Researcher: The target is KaiB, a circadian clock protein, from Selenomonadales: MDELANVDYDYDQAATDPVNKYVLQLYIAGSTPRSQRAVINVQKICRESLTNFYELQVIDIFQQPFLAKAEQIFAVPTLIKKLPIPKRLFIGDMSDTETILASLE

The starting design is an 87-residue minibinder: SKLKLKERMYEIMLRILFNFQESGDLDDSPEGLKKAKELFDVLSDVIDKGLKKNAEKALKFVESLQSMTLEEVLKEAEAMKKELDKQ

Structure prediction before any mutation:
């Protein structure tokens, strides 16, 4: 019995293990049309392609201005994939979902 | 409080910046994003330094920018930054 296989989480546990979870933040500017399209598009990507292995936080920068400063958010909508590494950043309404999905890896 | 005033000024800054993006005055081109970052940086600096010197004057300055064009905002923000740097 190989106990290192359980620690590695490569096959049988990778799909259900929190360490393989996508961590995403979507910064928006209130309820503008671009922001609403971005939310819809990112939620679609998460539901259809990432299933239950993601955390998505939608952040309205007008309600958290200090966070926008700290994260240097100077364009909206902005999607940030924090995990898995490497960090990826996408700007716009996320309408090219296939290109974004290919880049999330 | 002084923290709430700083938060309000950052909110106004973000509304100025992102209204220009919604209008198309700042687009998603490399040049547009560079200008958006420039505006973000100069306004952040003005707010931080202005708050230390005179919070009410800083707020009135930032509020006055809301009615200006992009070119006017960049000019006024840079001029204010230079003034604050001399003091």
């Amino acid at each position: 019995m190989d106990e290192l296989a359980n620690v590695d989480y490569d096959y049988d546990q990778a799909a259900t293990d929190p360490v393989n979870k996508y961590v995403l933040q979507l910064y928006i500017a209130g309820s503008t049309p671009r922001s609403q399209r971005a939310v819809i598009n990112v939620q679609k990507i998460c539901r259809e392609s990432l299933t239950n292995f993601y955390e998505l936080q939608v952040i309205d920068i007008f309600q958290q201005p200090f966070l926008a400063k700290a994260e240097q958010i100077f364009a909206v909508p902005t999607l940030i994939k924090k995990l898995p590494i490497p960090k990826r950043l996408f700007i716009g309404d996320m309408s090219d979902t296939e290109t974004i999905l290919a880049s999330l890896e | 409080s002084k923290l709430k005033l700083k938060e309000r000024m950052y909110e106004i800054m973000l509304r100025i910046l992102f209204n220009f993006q919604e209008s198309g005055d700042l687009d998603d081109s490399p040049e547009g994003l560079k200008k958006a970052k420039e505006l973000f940086d100069v306004l952040s600096d003005v707010i931080d330094k202005g708050l230390k010197k005179n919070a009410e004057k800083a707020l009135k300055f930032v509020e006055s920018l809301q009615s200006m064009t992009l070119e006017e905002v960049l000019k006024e923000a840079e001029a204010m930054k230079k003034e604050l740097d001399k003091q």

Where do they meet?

Modeller: The binder's first two helices cover a largely hydrophobic target surface that includes Ile61, Phe62, Pro65, Phe66 and Phe74, with the target's positively charged Lys69 alongside. Every structure and effect on binding here is a computed estimate, not a measurement.

Researcher: The first trial is Y10Q. The binder's Tyr10, in helix 1, rests against the target's Phe66 and Lys69. What happens?

Modeller: Predicted affinity decreases. Glutamine only grazes those residues, and the binder's Leu3 and Lys6 also lose Phe66. The broad aromatic ring probably holds this patch together. The starting design remains the incumbent, the best so far.

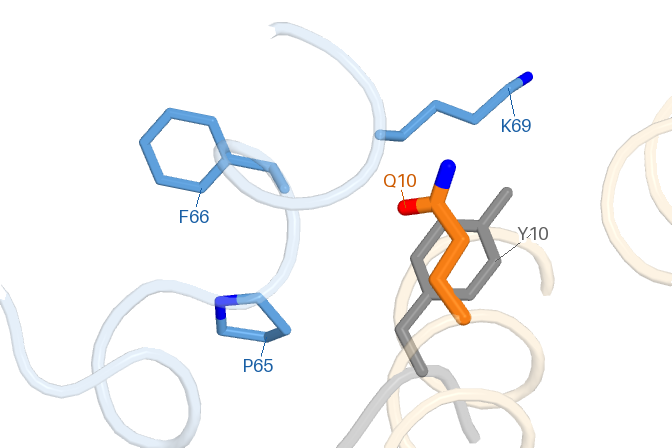
Y10Q beside the target's Pro65, Phe66 and Lys69, with the old side chain gray, the new one orange and target residues blue. These views use one predicted model apiece and draw its polar contacts as dashes; the text goes by what most predictions agree on, which may be fewer bonds.

Researcher: What about E7K? The binder's Glu7, also in helix 1, lies against the target's Pro65 and Phe66.

Modeller: The calculation is essentially indifferent, so Glu7 stays. Lysine keeps both contacts, suggesting that the carbon stem matters more here than the charge at its tip.

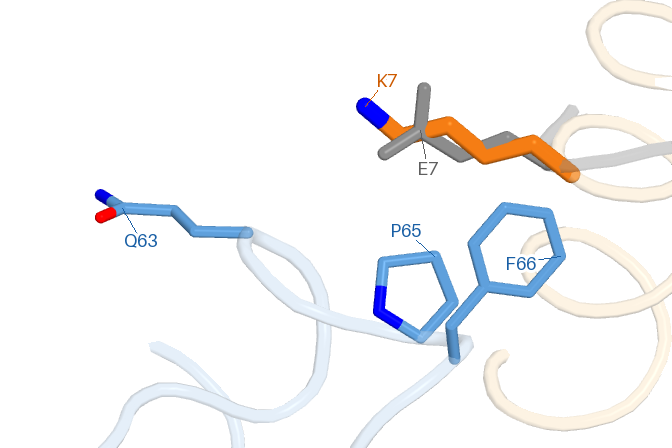
E7K with the target's Gln63, Pro65 and Phe66.

Researcher: In helix 2, the binder's Leu33 touches the target's Ile91. How does L33V fare?

Modeller: It is a poorer predicted binder and is dropped. Valine still meets Ile91 and adds the target's Phe74, so the contacts don't explain the result. Its branching near the backbone may suit the helix less well.

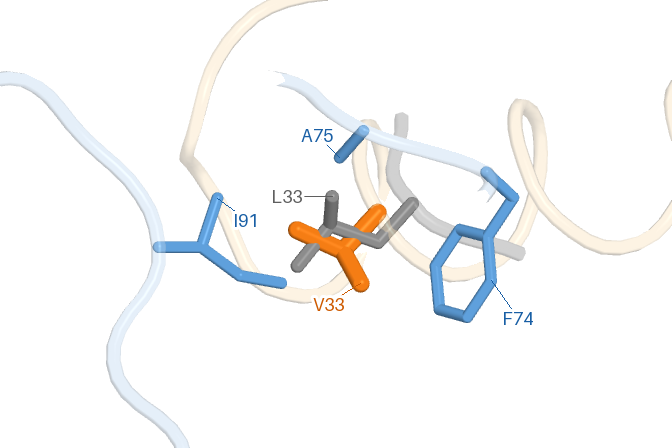
L33V near the target's Phe74, Ala75 and Ile91.

Researcher: L14K changes a helix 1 leucine nestled among the target's Ile61, Phe62, Pro65 and Ala68. What follows?

Modeller: The substitution is computed to be unfavorable, and Leu14 stays. Lysine still touches Phe62 and Ala68 and forms hydrogen bonds to the backbone of Ile61 and Pro65. These probably cannot repay the cost of moving a charge from water into a hydrophobic pocket.

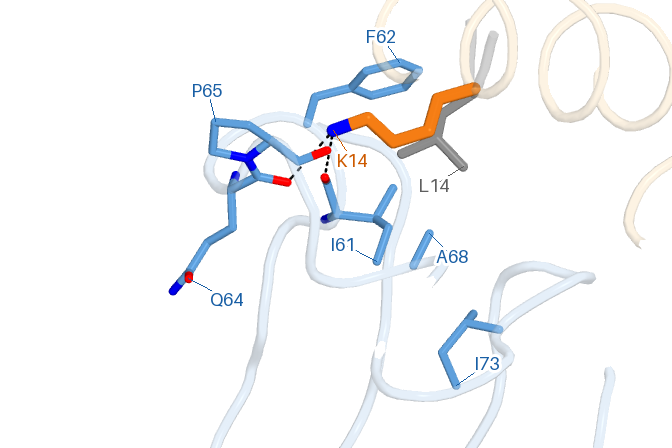
L14K among the target's Ile61, Phe62, Gln64, Pro65, Ala68 and Ile73.

Researcher: Back at the binder's Glu7, beside the target's Pro65 and Phe66, what does E7L do?

Modeller: It is disfavored by the calculation and set aside. Leucine keeps Phe66 but loses Pro65, and the binder's Ser44 leaves the target's Lys69. Since glutamate and lysine both serve, the position seems to prefer a flexible chain with a polar end.

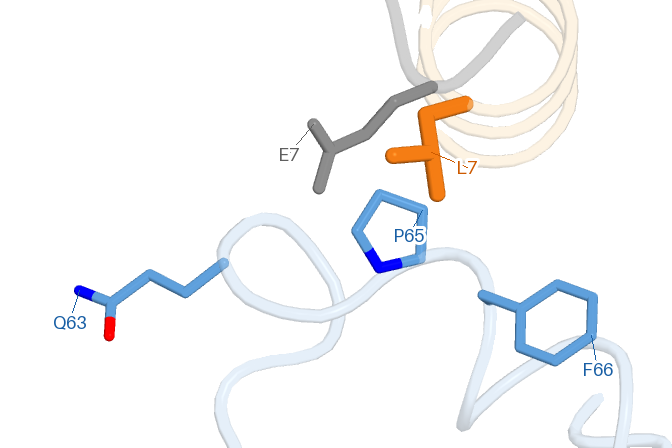
E7L with the target's Gln63, Pro65 and Phe66.

Researcher: The binder's Ala36, in helix 2, just brushes the target's Phe74. What about A36Y?

Modeller: Predicted affinity decreases sharply, so alanine stays. Tyrosine makes fuller contact with Phe74, but the binder's Leu14, Leu17 and Phe18 lose the target's Ala68, Phe74 and Ile61, respectively. Phe18 picks up the target's Ala29 and Thr32. The large ring probably crowds the interface and displaces helix 1.

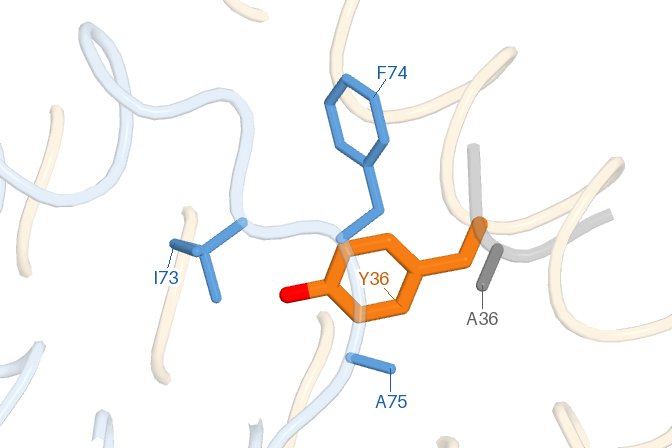
A36Y near the target's Ile73, Phe74 and Ala75.

Researcher: K6L replaces a helix 1 lysine lying against the target's Phe66. How does it compare?

Modeller: It is a better predicted binder and becomes the incumbent. Leucine keeps the Phe66 contact, plausibly giving that ring a compact, uncharged partner. Farther along, the binder's Phe18 gains the target's Ala29 and loses Ile61 and Phe74, while the binder's Leu17 eases away from Phe74, so the cause may not be purely local.

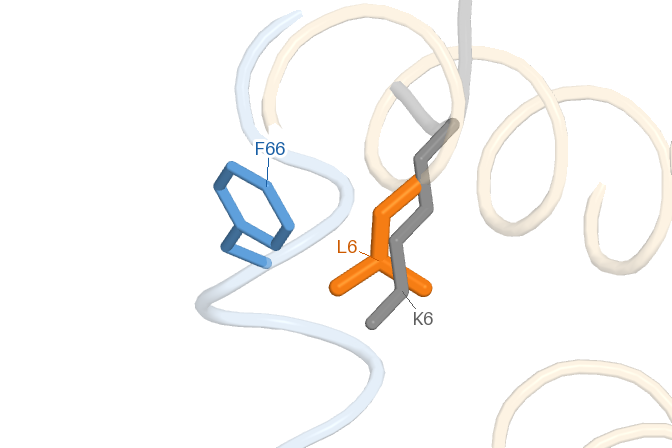
K6L beside the target's Phe66.

Researcher: With Leu6 in place, what about A36S, where the binder's alanine skims the target's Phe74?

Modeller: Predicted affinity is about the same, and the incumbent stands. Serine touches Phe74 just as lightly and is presumably small enough to leave its neighbors undisturbed.

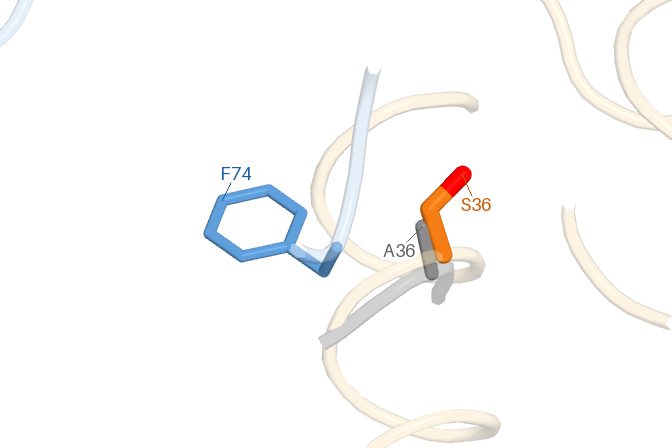
A36S beside the target's Phe74.

Researcher: The binder's Arg15, in helix 1, leans on the target's Phe62. Does R15K matter?

Modeller: The calculation disfavors it, so Arg15 stays. Lysine still touches Phe62, and the binder's Leu17 regains the target's Phe74, which leaves no obvious explanation in the contacts. Arginine's flat guanidinium group may suit an aromatic ring better than lysine's amine does.

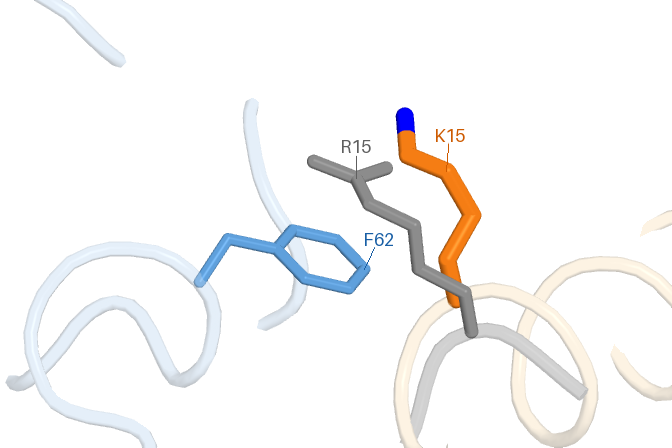
R15K beside the target's Phe62.

Researcher: F40D changes a helix 2 residue spanning the target's Lys69, Gln72, Ile73 and Phe74. What is the result?

Modeller: It is computed to be unfavorable and is not kept. Aspartate retains only Phe74. The binder's Ser44 gains a hydrogen bond to Lys69, but its Asp48 loses the salt bridge to that lysine, and its Leu14 and Leu33 lose the target's Ala68 and Phe74, respectively. A short, charged side chain probably cannot fill the space the ring occupied.

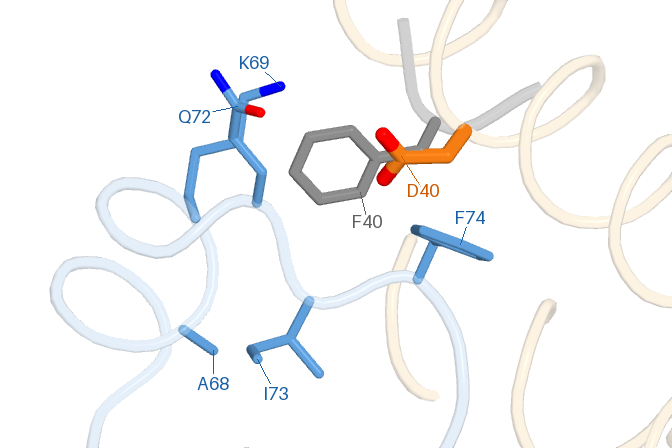
F40D with the target's Ala68, Lys69, Gln72, Ile73 and Phe74.

Researcher: The binder's Leu17, in helix 1, now only grazes the target's Phe74. What comes of L17F?

Modeller: It is a much poorer predicted binder, and Leu17 stays. The new ring does press against Phe74, but the binder's Leu33 loses its contact there. As with tyrosine at position 36, extra bulk beside Phe74 seems to disturb the existing fit.

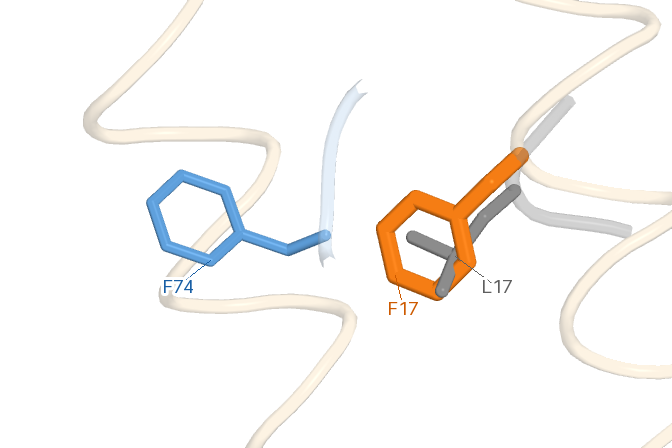
L17F beside the target's Phe74.

Researcher: How about E11W? The binder's Glu11, in helix 1, touches the target's Pro65.

Modeller: It is computed to be roughly neutral, so the incumbent is unchanged. Tryptophan keeps Pro65, lies against the target's Phe62 and donates a hydrogen bond to that residue's backbone. The contacts don't show why these additions bring no gain.

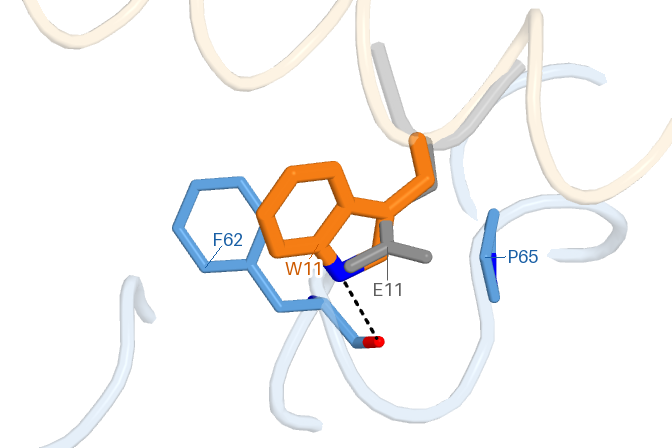
E11W with the target's Phe62 and Pro65.

Researcher: In the incumbent, Tyr10 meets the target's Pro65, Phe66 and Lys69. What does Y10R do?

Modeller: Predicted affinity decreases steeply, and Tyr10 stays. Arginine keeps only Lys69, bringing like charges together. The binder's Glu7 and Glu11 lose Pro65 and its Phe40 loses Lys69, although its Leu17 and Phe18 gain contacts elsewhere. Glutamine also lacked the ring, and repulsion probably adds to that cost here.

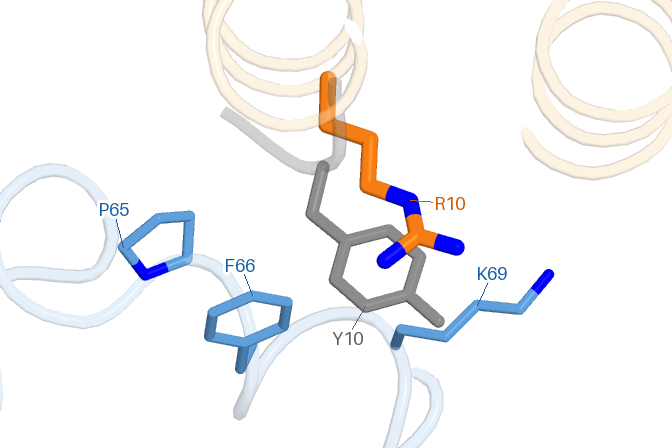
Y10R with the target's Pro65, Phe66 and Lys69.

Researcher: And L17I, at the binder leucine that brushes the target's Phe74?

Modeller: The calculation has no clear preference, so leucine remains. Isoleucine makes the same faint contact. Unlike phenylalanine, it matches leucine in size, which likely avoids crowding.

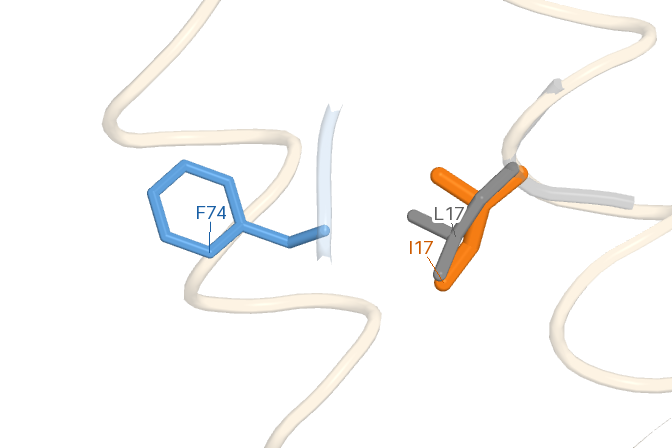
L17I beside the target's Phe74.

Researcher: The binder's Phe18, in helix 1, contacts the target's Ala29, Thr32, Phe62 and Val76. How does F18H turn out?

Modeller: It is favored by the calculation and joins Leu6 in the new incumbent. Histidine keeps only Ala29 and Phe62, and the binder's Gln21 loses its hydrogen bond to the Val76 backbone. The contacts therefore don't account for the gain, though a smaller, more polar ring may sit more comfortably here.

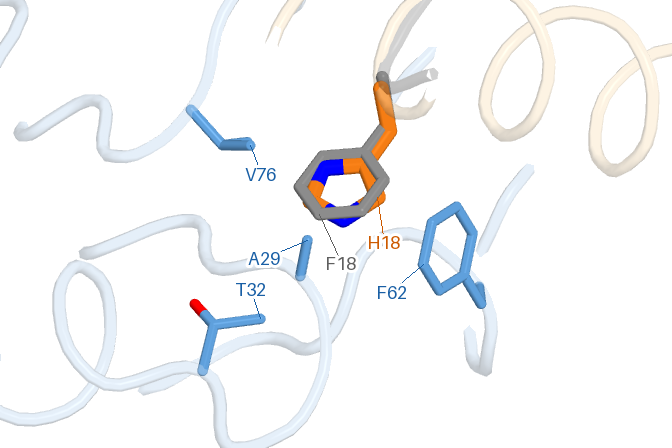
F18H among the target's Ala29, Thr32, Phe62 and Val76.

Researcher: On that incumbent, what about A36P? The binder's Ala36 is still in slight contact with the target's Phe74.

Modeller: This is a poorer predicted binder, so Ala36 stays. The light contact is unchanged. Proline lacks the backbone amide hydrogen that a helix uses for hydrogen bonding, so it probably strains helix 2.

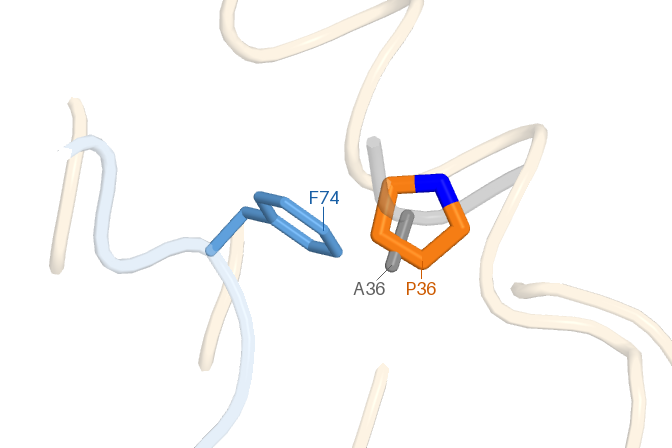
A36P beside the target's Phe74.

Researcher: E11Q removes the charge from the binder's Glu11, next to the target's Pro65. What is the effect?

Modeller: Predicted affinity hardly moves, and Glu11 is retained. Glutamine keeps Pro65 and, like tryptophan, forms a hydrogen bond to the target's Phe62 backbone. That bond may simply replace one to water, leaving little net benefit.

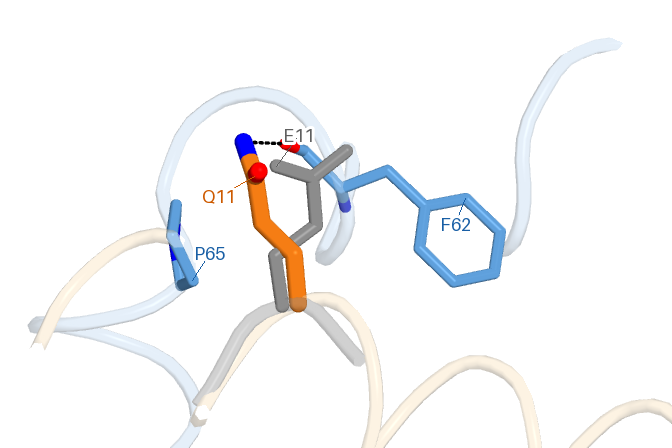
E11Q with the target's Phe62 and Pro65.

Researcher: The binder's Leu6 sits against the target's Phe66. How does L6Y compare?

Modeller: The substitution is computed to be unfavorable, so Leu6 stays. Tyrosine still touches Phe66, while the binder's Ser44 loses the target's Lys69. With leucine ahead of both lysine and tyrosine, this spot seems to suit a nonpolar side chain of moderate size.

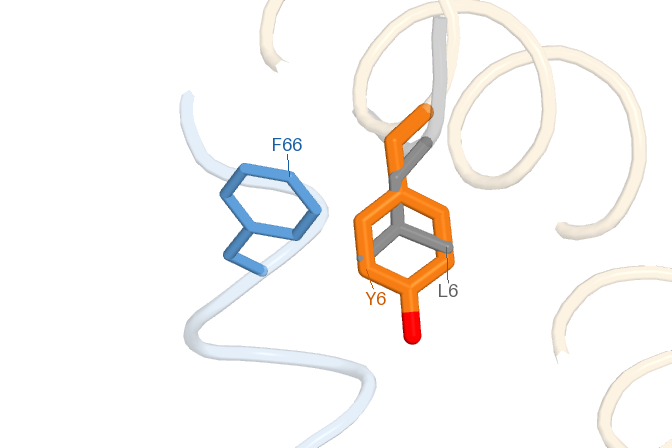
L6Y beside the target's Phe66.

Researcher: Which design is best overall?

Modeller: The one carrying K6L and F18H. It is a far better predicted binder than the starting design, and its interface is modelled with confidence.

Its sequence is: SKLKLLERMYEIMLRILHNFQESGDLDDSPEGLKKAKELFDVLSDVIDKGLKKNAEKALKFVESLQSMTLEEVLKEAEAMKKELDKQ

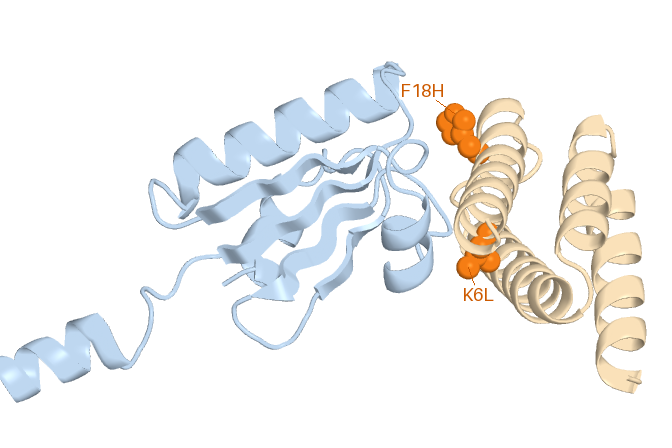
The whole final complex, with the target pale blue, the binder pale orange and the side chains changed by K6L and F18H as orange spheres.

Researcher: What does this target want from a binder?

Modeller: The predictions favor a hydrophobic center made of three binder residues: Tyr10 against the target's Phe66 and Lys69, Leu14 in the pocket formed by Ile61, Phe62, Pro65 and Ala68, and Phe40 across Lys69, Gln72, Ile73 and Phe74. Each polar or charged replacement tried there lowers predicted affinity, most severely arginine at position 10, beside the target's Lys69.

Around that center, they favor leucine at binder position 6 for the target's Phe66, and arginine at 15 and histidine at 18 for its Phe62. Binder position 7 accepts either charge but disfavors leucine, while 11 tolerates quite different side chains. The best design also keeps a salt bridge from its Asp48 to the target's Lys69 and a hydrogen bond from its Gln21 to the Phe74 backbone, though no trial changes either binder residue.

Near the target's Phe74, the predictions favor leucine over valine at binder position 33, leucine or isoleucine at 17, and alanine or serine at 36. They argue against proline at 36 and, strongly, against aromatic bulk at 17 or 36, even though such rings make fuller contact with the target.